# Antibody Fv variants against a BolA family transcriptional regulator

The target was a BolA family transcriptional regulator (residues unprefixed): MQAEDVKSLLQEKLPGTQVEVEGEGCNFQLNLISDELAGQSPVKRQQQVYAHLNAWIADGSIHAVTMKFFSRAAWAERS

Starting Fv (heavy chain H:, light chain L:, each numbered sequentially): VH: QVQLVQSGAEVKKPGASVKVSCKASGYTFTNYLMHWVRQAPGQGLEWMGYIDPESGETKYNEKFRGKATMTSDTSASTAYMELSSLRSDDTAVYYCARDMLGMLYLVYWGQGTTVTVSS VL: DIVMTQSPSTLSASVGDRVTITCKASQDVDIVVAWYQQKPGKAPKLLISDTSTLQSGVPSRFSGSGSGTEFTLTISSLQPDDFATYFCQQAQGLTITFGQGTKLEIK

Folding the sequences together gives this model.
């Protein structure tokens, strides 16, 4: 599994969300940039992302994923 | 039934090395990360890092980079952790642990391997 | 480089008490927090994942809450079997950091 495959899928499934992926192989840190997601409850936003990845997690294409959510302003402040 | 069985206790002198093994059974070894966790006597838990048995990819806690080396043998479903240049403060119990599918929560643990470093 | 700080370091309580252990993260960790129980001479046992998700076989008197930087483990009615040391853990960025632990002593 490639970082670009994960980025492409999530950006397609979560319209208006910028996705930046760190990591390689089967283990990824996701940075999700979206004012909508950043404003949602932590449980709900995490569930939405996992729902799109579950098939890849189940078949072993992804072994581990962690995620962090940013508003557009918060992401810009990281420089 | 998931099981992680570790190699036995080791007594070593300063400057030596030790290699701890963790044999996994009851699951697809290459689908999960294997983590190593240290606990010095009377102290808390310290995460040392993980290995991905499918690719050999490792991630180390910076404290242990250069001290610990994690490897695996997929044909034997066994993970290894080697400590080099042992010092007395490396005396600890060392655990292997398997995470959850897709998440870094340590759901299955080995029994622990006591490594004692003394003159 | 996320530090998890637990309080208190030691807690003495009686059977039947409601006890709360707090863990504070040095950075926002969202809900990516777990709690472990460890009894002397044994490996840790995962109790709670994702802040509040109880693991199979864990008694319902255990609960977790929090988000961002502050998290709690609560035991609603302390039982003798609950004497142990408790650790919080975060896992952001594919790295794990444990809190220093809270020793729960039953009076």
């Amino acid at each position: 599994m490639q970082a670009e495959d994960v980025k492409s899928l999530l950006q397609e499934k979560l319209p208006g969300t910028q996705v930046e992926v760190e990591g390689e192989g089967c283990n990824f840190q996701l940075n999700l940039i979206s004012d909508e997601l950043a404003g949602q409850s932590p449980v709900k936003r995490q569930q939405q992302v996992y729902a799109h990845l579950n098939a890849w997690i189940a078949d072993g294409s992804i072994h581990a994923v962690t995620m962090k959510f940013f508003s557009r302003a918060a992401w810009a402040e990281r420089s | 039934q998931v099981q992680l069985v570790q190699s036995g206790a080791e007594v070593k002198k300063p400057g030596a090395s030790v290699k701890v093994s963790c044999k996994a059974s009851g699951y697809t070894f290459t689908n999960y990360l294997m983590h190593w966790v240290r606990q010095a006597p009377g102290q808390g838990l310290e995460w040392m890092g993980y290995i991905d048995p499918e690719s050999g990819e490792t991630k180390y806690n910076e404290k242990f980079r250069g001290k610990a080396t994690m490897t695996s043998d997929t044909s034997a479903s066994t993970a290894y952790m080697e400590l080099s240049s042992l010092r007395s403060d490396d005396t600890a119990v060392y655990y292997c642990a398997r995470d959850m599918l897709g998440m870094l929560y340590l759901v299955y643990w080995g029994q622990g391997t006591t490594v004692t470093v003394s003159s | 480089d996320i530090v998890m700080t637990q309080s208190p370091s030691t807690l003495s309580a009686s059977v039947g008490d409601r006890v709360t252990i707090t863990c504070k993260a040095s950075q926002d960790v969202d809900i990516v927090v777990a709690w472990y129980q460890q009894k002397p001479g044994k490996a840790p046992k995962l109790l709670i994942s994702d802040t509040s998700t109880l693991q199979s076989g864990v008694p319902s008197r255990f609960s977790g809450s929090g988000s961002g930087t502050e998290f709690t483990l609560t035991i609603s009615s302390l039982q003798p079997d609950d004497f142990a040391t408790y650790f919080c853990q975060q896992a952001q960025g594919l790295t794990i950091t444990f809190g220093q632990g809270t020793k729960l002593e039953i009076k």

All structures and binding outcomes here were predicted by computer, not measured.

## Step 1: H:Y50L and H:G102L

H:Tyr50 grazed the target's Asn27, while H:Gly102 made backbone-to-backbone hydrogen bonds with His63 and Val65. With leucine at both positions, predicted binding was far weaker, and the start remained the working design. The variant could not be placed reliably. A side chain at H:102 may have hindered the close backbone pairing, though losing the tyrosine could also have mattered.

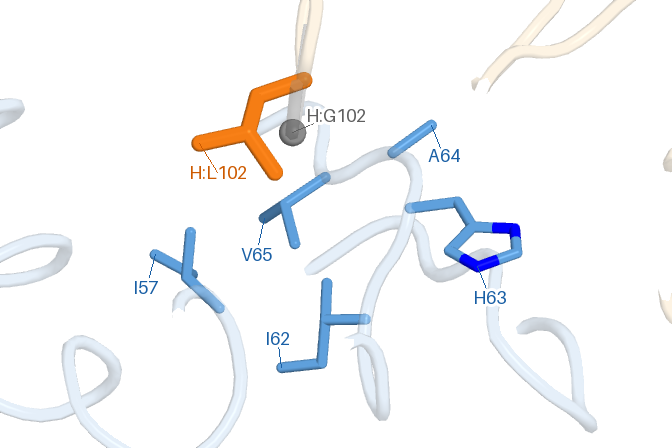
H:G102L near Ile57, His63 and Val65, with the old residue gray, the new one orange and target residues blue. Dashes in these pictures mark polar contacts in a single prediction; the text goes by what most predictions agree on, which may be fewer bonds.

## Step 2: H:L33N and H:E57Y

H:Leu33 rested against Asn27, and H:Glu57 hydrogen-bonded to it while lying near Glu24. Predicted binding became far stronger, making this the working design. H:Asn33 now hydrogen-bonded to Asn27, and H:Tyr57 lay against Glu24. H:Leu104 took over packing against Ala64 from L:Leu94, which gained Gln29 and Thr66. A polar partner for Asn27 and relief of repulsion between two carboxylates were both plausible contributors.

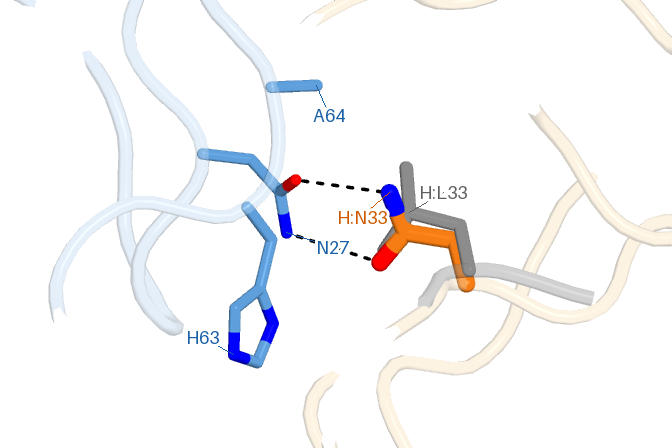
H:L33N with Asn27, His63 and Ala64.

## Step 3: H:N31L, H:E54V and L:D50S

H:Asn31 brushed Gly60 and His63, H:Glu54 packed against and hydrogen-bonded to His63, and L:Asp50 bonded to Gln46. The variant was predicted to bind far more weakly and was dropped. No dependable complex emerged, but removing polar partners from two separate patches probably hurt.

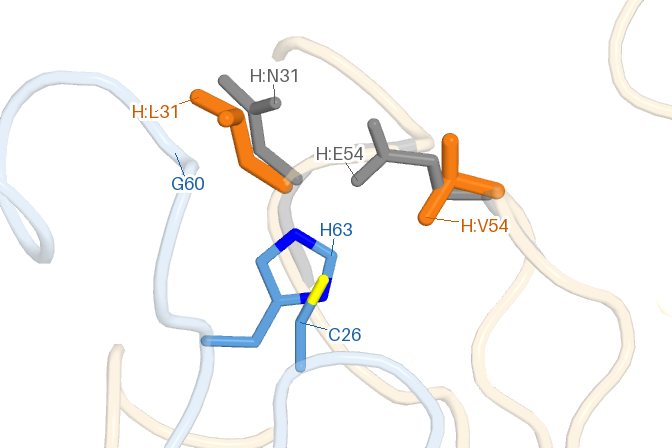
H:E54V and H:N31L laid onto the working design's pose, near Cys26, Gly60 and His63.

## Step 4: H:N33D, L:I31V and L:G93A

H:Asn33 bonded to Asn27, L:Ile31 covered the helical residues Pro42, Val43 and Gln46, and the L:Gly93 backbone bonded to Gln29 and Thr66. Much weaker predicted binding ruled this set out.

H:Asp33 bonded to both Asn27 and His63, but H:Asp52 lost its bonds to them and H:Glu54 lost its bond to His63. The shorter L:Val31 reached only Pro42, and L:Ala93 lacked the glycine's bonds. The cost may have been spread over all three sites.

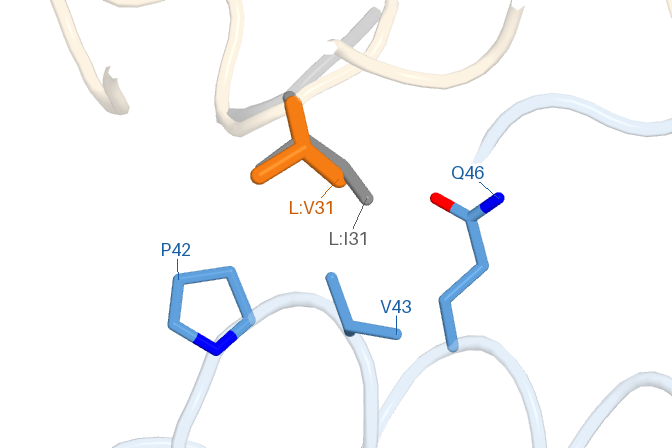
L:I31V beside Pro42, Val43 and Gln46.

## Step 5: H:N31L, H:E54H and L:D28S

H:Asn31 lightly touched Gly60 and His63, H:Glu54 bonded to His63, and L:Asp28 skimmed Lys68. Predicted binding weakened sharply, so nothing was kept. There was no trustworthy pose to inspect. H:N31L was shared with step 3, suggesting that leucine suited this polar loop poorly, but it was never tried alone.

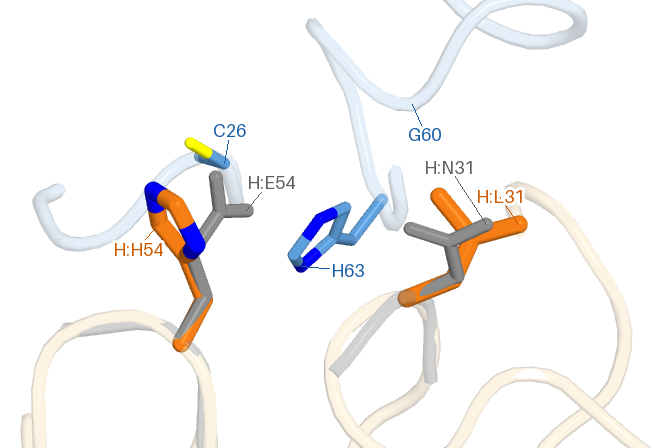
H:E54H and H:N31L overlaid on the working design's pose, with Cys26, Gly60 and His63.

## Step 6: L:I31F and L:Q92I

L:Ile31 sat on Pro42, Val43 and Gln46, and L:Gln92 hydrogen-bonded to the Met67 backbone. This pair gave weaker predicted binding and was set aside. L:Phe31 covered the same helical patch, while L:Ile92 traded the hydrogen bond for packing against Lys68. The L:Asp50 bond to Gln46 and the H:Met103 contact with the target's Tyr50 also vanished, perhaps because the larger ring shifted the fit along the helix.

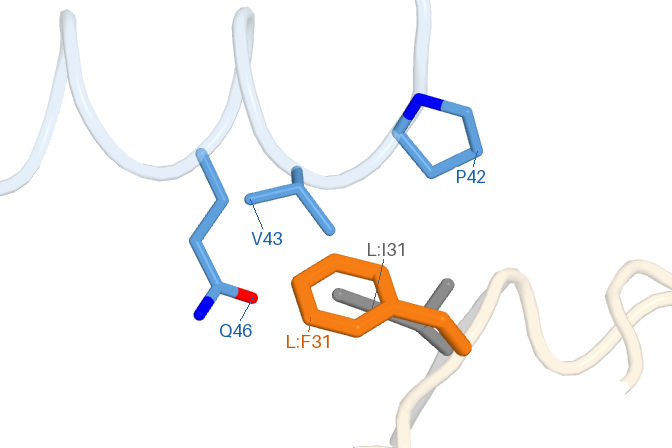
L:I31F against Pro42, Val43 and Gln46.

## Step 7: H:D52N and L:D28N

H:Asp52 bridged Asn27 and His63 with hydrogen bonds, whereas L:Asp28 only just reached Lys68. Turning both acids into amides weakened predicted binding, and the aspartates stayed. H:Asn52 kept His63 but exchanged Asn27 for the Gly25 backbone, and H:Glu54 stopped packing against His63. L:Asn28 had no lasting contact. Aspartate, which accepts hydrogen bonds through both oxygens, may have fitted the H:52 network better.

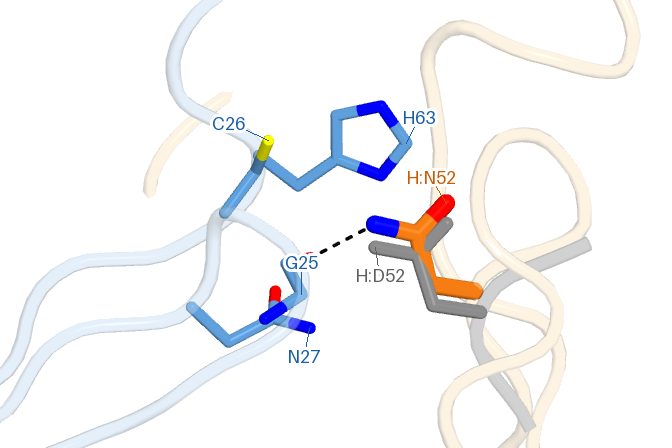
H:D52N among Gly25, Cys26, Asn27 and His63.

## Step 8: H:D52N, L:D30Y and L:G93D

H:Asp52 bonded to Asn27 and His63, L:Asp30 formed a salt bridge with Arg45, and the L:Gly93 backbone bonded to Gln29 and Thr66. Modelled binding was far weaker, and the variant was discarded. Its placement was uncertain, but tyrosine could not preserve the salt bridge, and aspartate may have crowded the strands beside L:93.

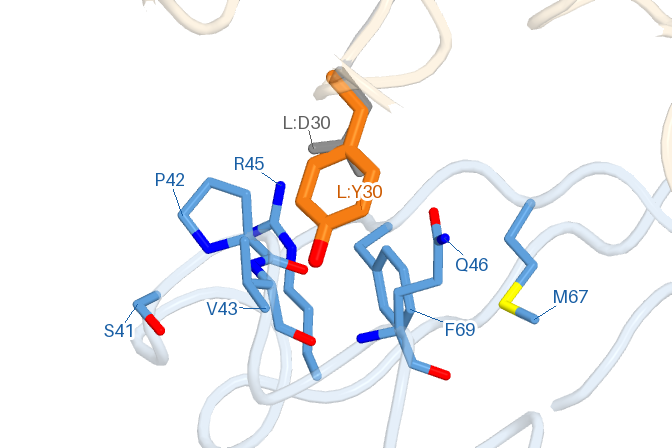
L:D30Y superimposed on the working design's pose, near Pro42, Arg45 and Gln46.

## Step 9: H:N31S and H:L101H

H:Asn31 grazed Gly60 and His63, and H:Leu101 leaned on Ile57. The prediction was for weaker binding, so neither replacement was retained. H:His101 packed against Ile57 and Ala58 and bonded to their backbones, H:Ser31 brushed His63, and L:Leu94 lost its packing with Thr66. The added hydrogen bonds may not have repaid the cost of burying a polar ring.

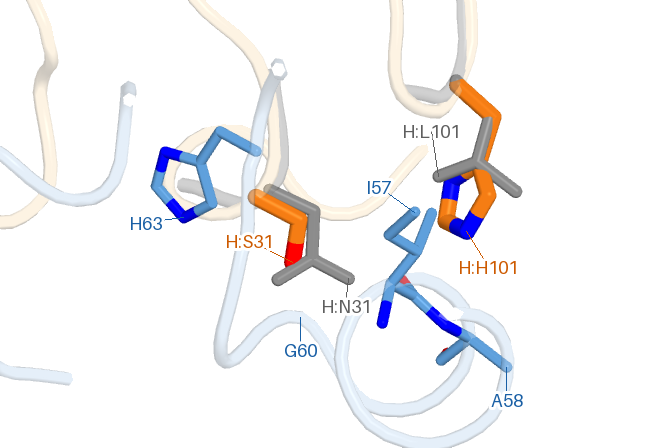
H:L101H and H:N31S with Ile57, Ala58, Gly60 and His63.

## Step 10: H:E54K, L:I31V and L:Q92E

H:Glu54 engaged His63, L:Ile31 spanned Pro42, Val43 and Gln46, and L:Gln92 bonded to the Met67 backbone. Predicted binding was essentially unchanged, and the working design stood.

H:Lys54 lay along Cys26 and bonded to the Gly60 backbone. H:Asn31 and H:Asn33 gained bonds to His63, while H:Asp52 switched from Asn27 to the Cys26 backbone. However, L:Val31 held only Pro42, and L:Glu92 lost the Met67 bond. Heavy-chain gains may have offset light-chain losses.

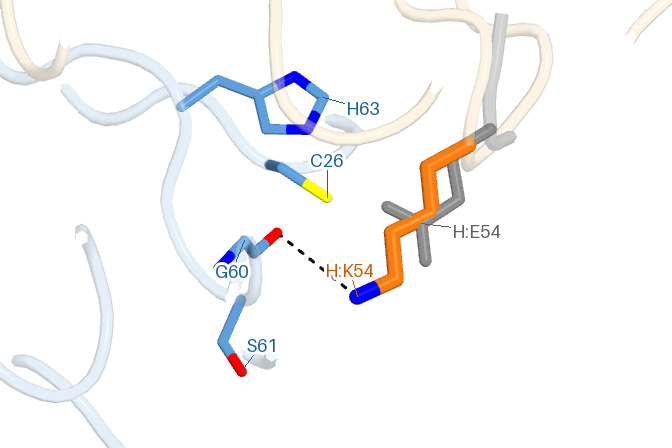
H:E54K near Cys26, Gly60, Ser61 and His63.

## Step 11: H:S55D and L:Q92E

H:Ser55 made glancing contact with Gly25, and L:Gln92 bonded to the Met67 backbone. The two acids made predicted binding far weaker and were rejected. Without a reliable pose, the reasons stayed tentative: H:Asp55 may have been repelled by nearby Glu24, and glutamate lacked glutamine's hydrogen-bond donor.

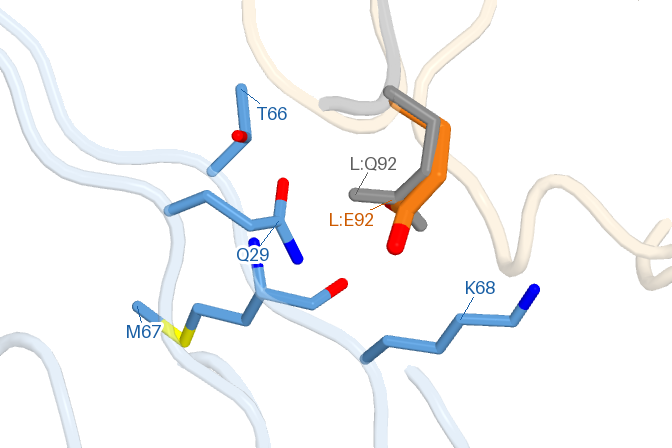
L:Q92E laid onto the working design's pose, beside Gln29, Thr66, Met67 and Lys68.

## Step 12: H:Y57S and H:V107A

H:Tyr57 rested on Glu24, and H:Val107 had no persistent target contact. Stronger predicted binding made this the new working design. H:Ser57 only skimmed Glu24 and Gly25, and H:Ala107 also had no steady partner, so the contacts did not explain the gain. The ring at H:57 appeared dispensable, suggesting that any benefit there in step 2 came from removing the charge.

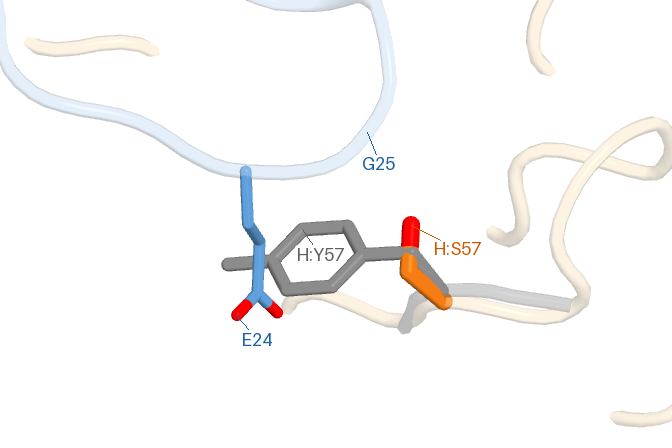
H:Y57S next to Glu24 and Gly25.

## Step 13: H:D52N and H:G102R

H:Asp52 bonded to Asn27 and His63, and the H:Gly102 backbone bonded to the target's Tyr50, His63 and Val65. Binding was predicted to be much weaker, and both replacements were dropped.

H:Arg102 kept the backbone pairing and packed against Tyr50 and Ile57, but lost the Tyr50 bond. H:Met103 came off Tyr50, L:Ile31 came off Gln46, and H:Asn52 again exchanged Asn27 for Gly25. Bulk at H:102 probably disturbed neighboring contacts, consistent with step 1, though H:D52N may have shared the blame.

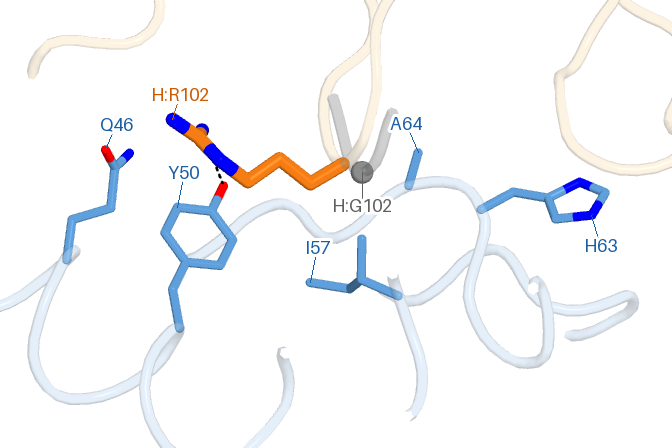
H:G102R amid the target's Gln46, Tyr50, Ile57, His63 and Ala64.

## Step 14: H:Y50V and H:L104Y

H:Tyr50 by now packed against Asn27, and H:Leu104 against Ala64. Predicted binding came out far weaker, leaving the working design in place. H:Val50 lost steady contact, while H:Tyr104 reached both Asn27 and Ala64. L:Leu94 lost its backbone bond to Thr66. The new ring apparently could not stand in for the old one, and may have crowded the light-chain loop.

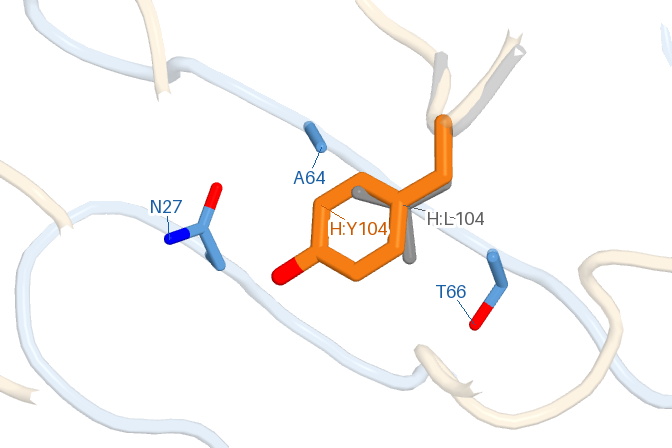
H:L104Y with Asn27, Ala64 and Thr66.

## Step 15: H:E54K, H:M103K and L:D28Q

H:Glu54 bonded to His63, H:Met103 lay on the target's Tyr50, and L:Asp28 brushed Lys68. Predicted binding strengthened, and all three replacements entered the working design.

H:Lys54 again met Cys26 and the Gly60 backbone. H:Asn31 and H:Asn33 gained bonds to His63, and H:Asn31 packed against Gly60, although H:Asp52 released Asn27. H:Lys103 kept the Tyr50 contact, and L:Gln28 had no steady partner. The rearrangement around His63 resembled step 10 and plausibly helped, this time without the losses at L:31 and L:92.

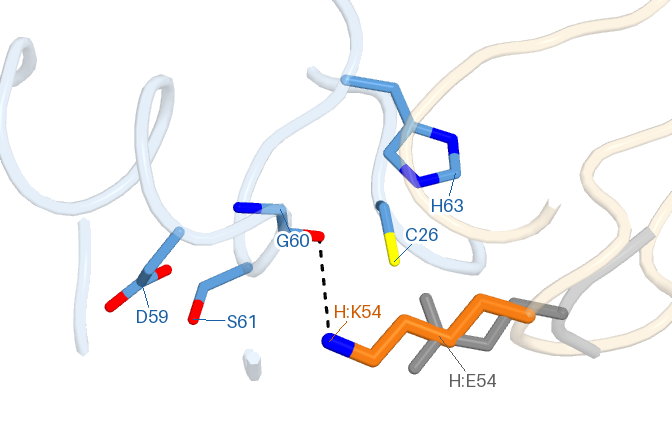
H:E54K with Cys26, Asp59, Gly60, Ser61 and His63.

## Step 16: H:K54G, H:K103M and L:Q92E

H:Lys54 contacted Cys26 and Gly60, H:Lys103 rested on the target's Tyr50, and L:Gln92 bonded to the Met67 backbone while touching Lys68. The result was weaker predicted binding, and the set was not kept.

H:Gly54 had no stable contact, and H:Asn31 and H:Asn33 lost their His63 bonds. H:Met103 still met Tyr50, and L:Glu92 swapped the Met67 bond for a salt bridge with Lys68. That bridge and gains elsewhere, including the restored H:Asp52 bond to Asn27, seemingly did not cover the losses.

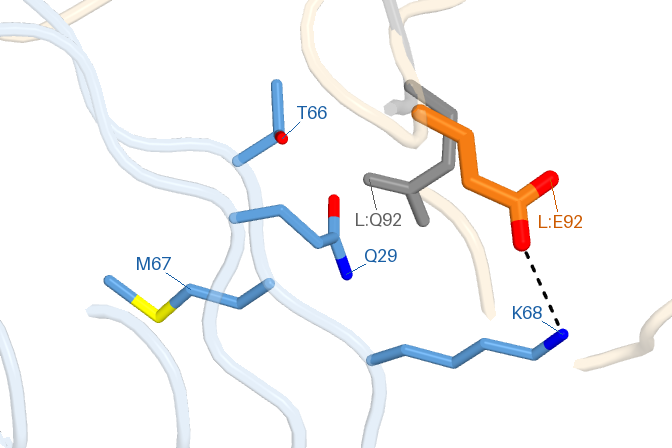
L:Q92E near Gln29, Thr66, Met67 and Lys68.

## The resulting design and what the predictions favored

The step 15 variant ranked best, with far stronger predicted binding than the start. It differed by H:L33N, H:E54K, H:E57S, H:M103K, H:V107A and L:D28Q.

Its sequence: VH: QVQLVQSGAEVKKPGASVKVSCKASGYTFTNYNMHWVRQAPGQGLEWMGYIDPKSGSTKYNEKFRGKATMTSDTSASTAYMELSSLRSDDTAVYYCARDMLGKLYLAYWGQGTTVTVSS VL: DIVMTQSPSTLSASVGDRVTITCKASQQVDIVVAWYQQKPGKAPKLLISDTSTLQSGVPSRFSGSGSGTEFTLTISSLQPDDFATYFCQQAQGLTITFGQGTKLEIK

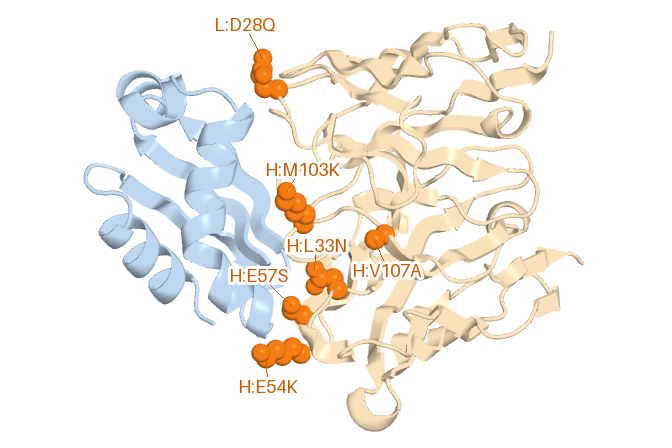
The whole final complex, with the target pale blue, the binder pale orange and side chains differing from the start as orange spheres.

Because replacements always came in groups, preferences at single positions remained inferences. Around Cys26, Asn27, Gly60 and His63, the predictions favored a polar network of H:Asn31, H:Asn33, H:Asp52 and H:Lys54, flanked by the H:Tyr50 ring. Glycines at H:102 and L:93 appeared to suit close backbone bonding along the stretch from His63 to Thr66.

Aliphatic packing was favored for H:Leu101 on Ile57, H:Leu104 on Ala64, L:Leu94 across the strands and L:Ile31 on the Pro42 helix. Either lysine or methionine at H:103 could cover the target's Tyr50. The light chain's preferred polar partners were L:Asp30 for Arg45, L:Asp50 for Gln46 and L:Gln92 for the Met67 backbone.

The predictions disfavored sets that put acids at H:55 or H:57 near Glu24, enlarged either glycine, placed leucine at H:31, or removed the H:Tyr50 ring or the Arg45 salt bridge.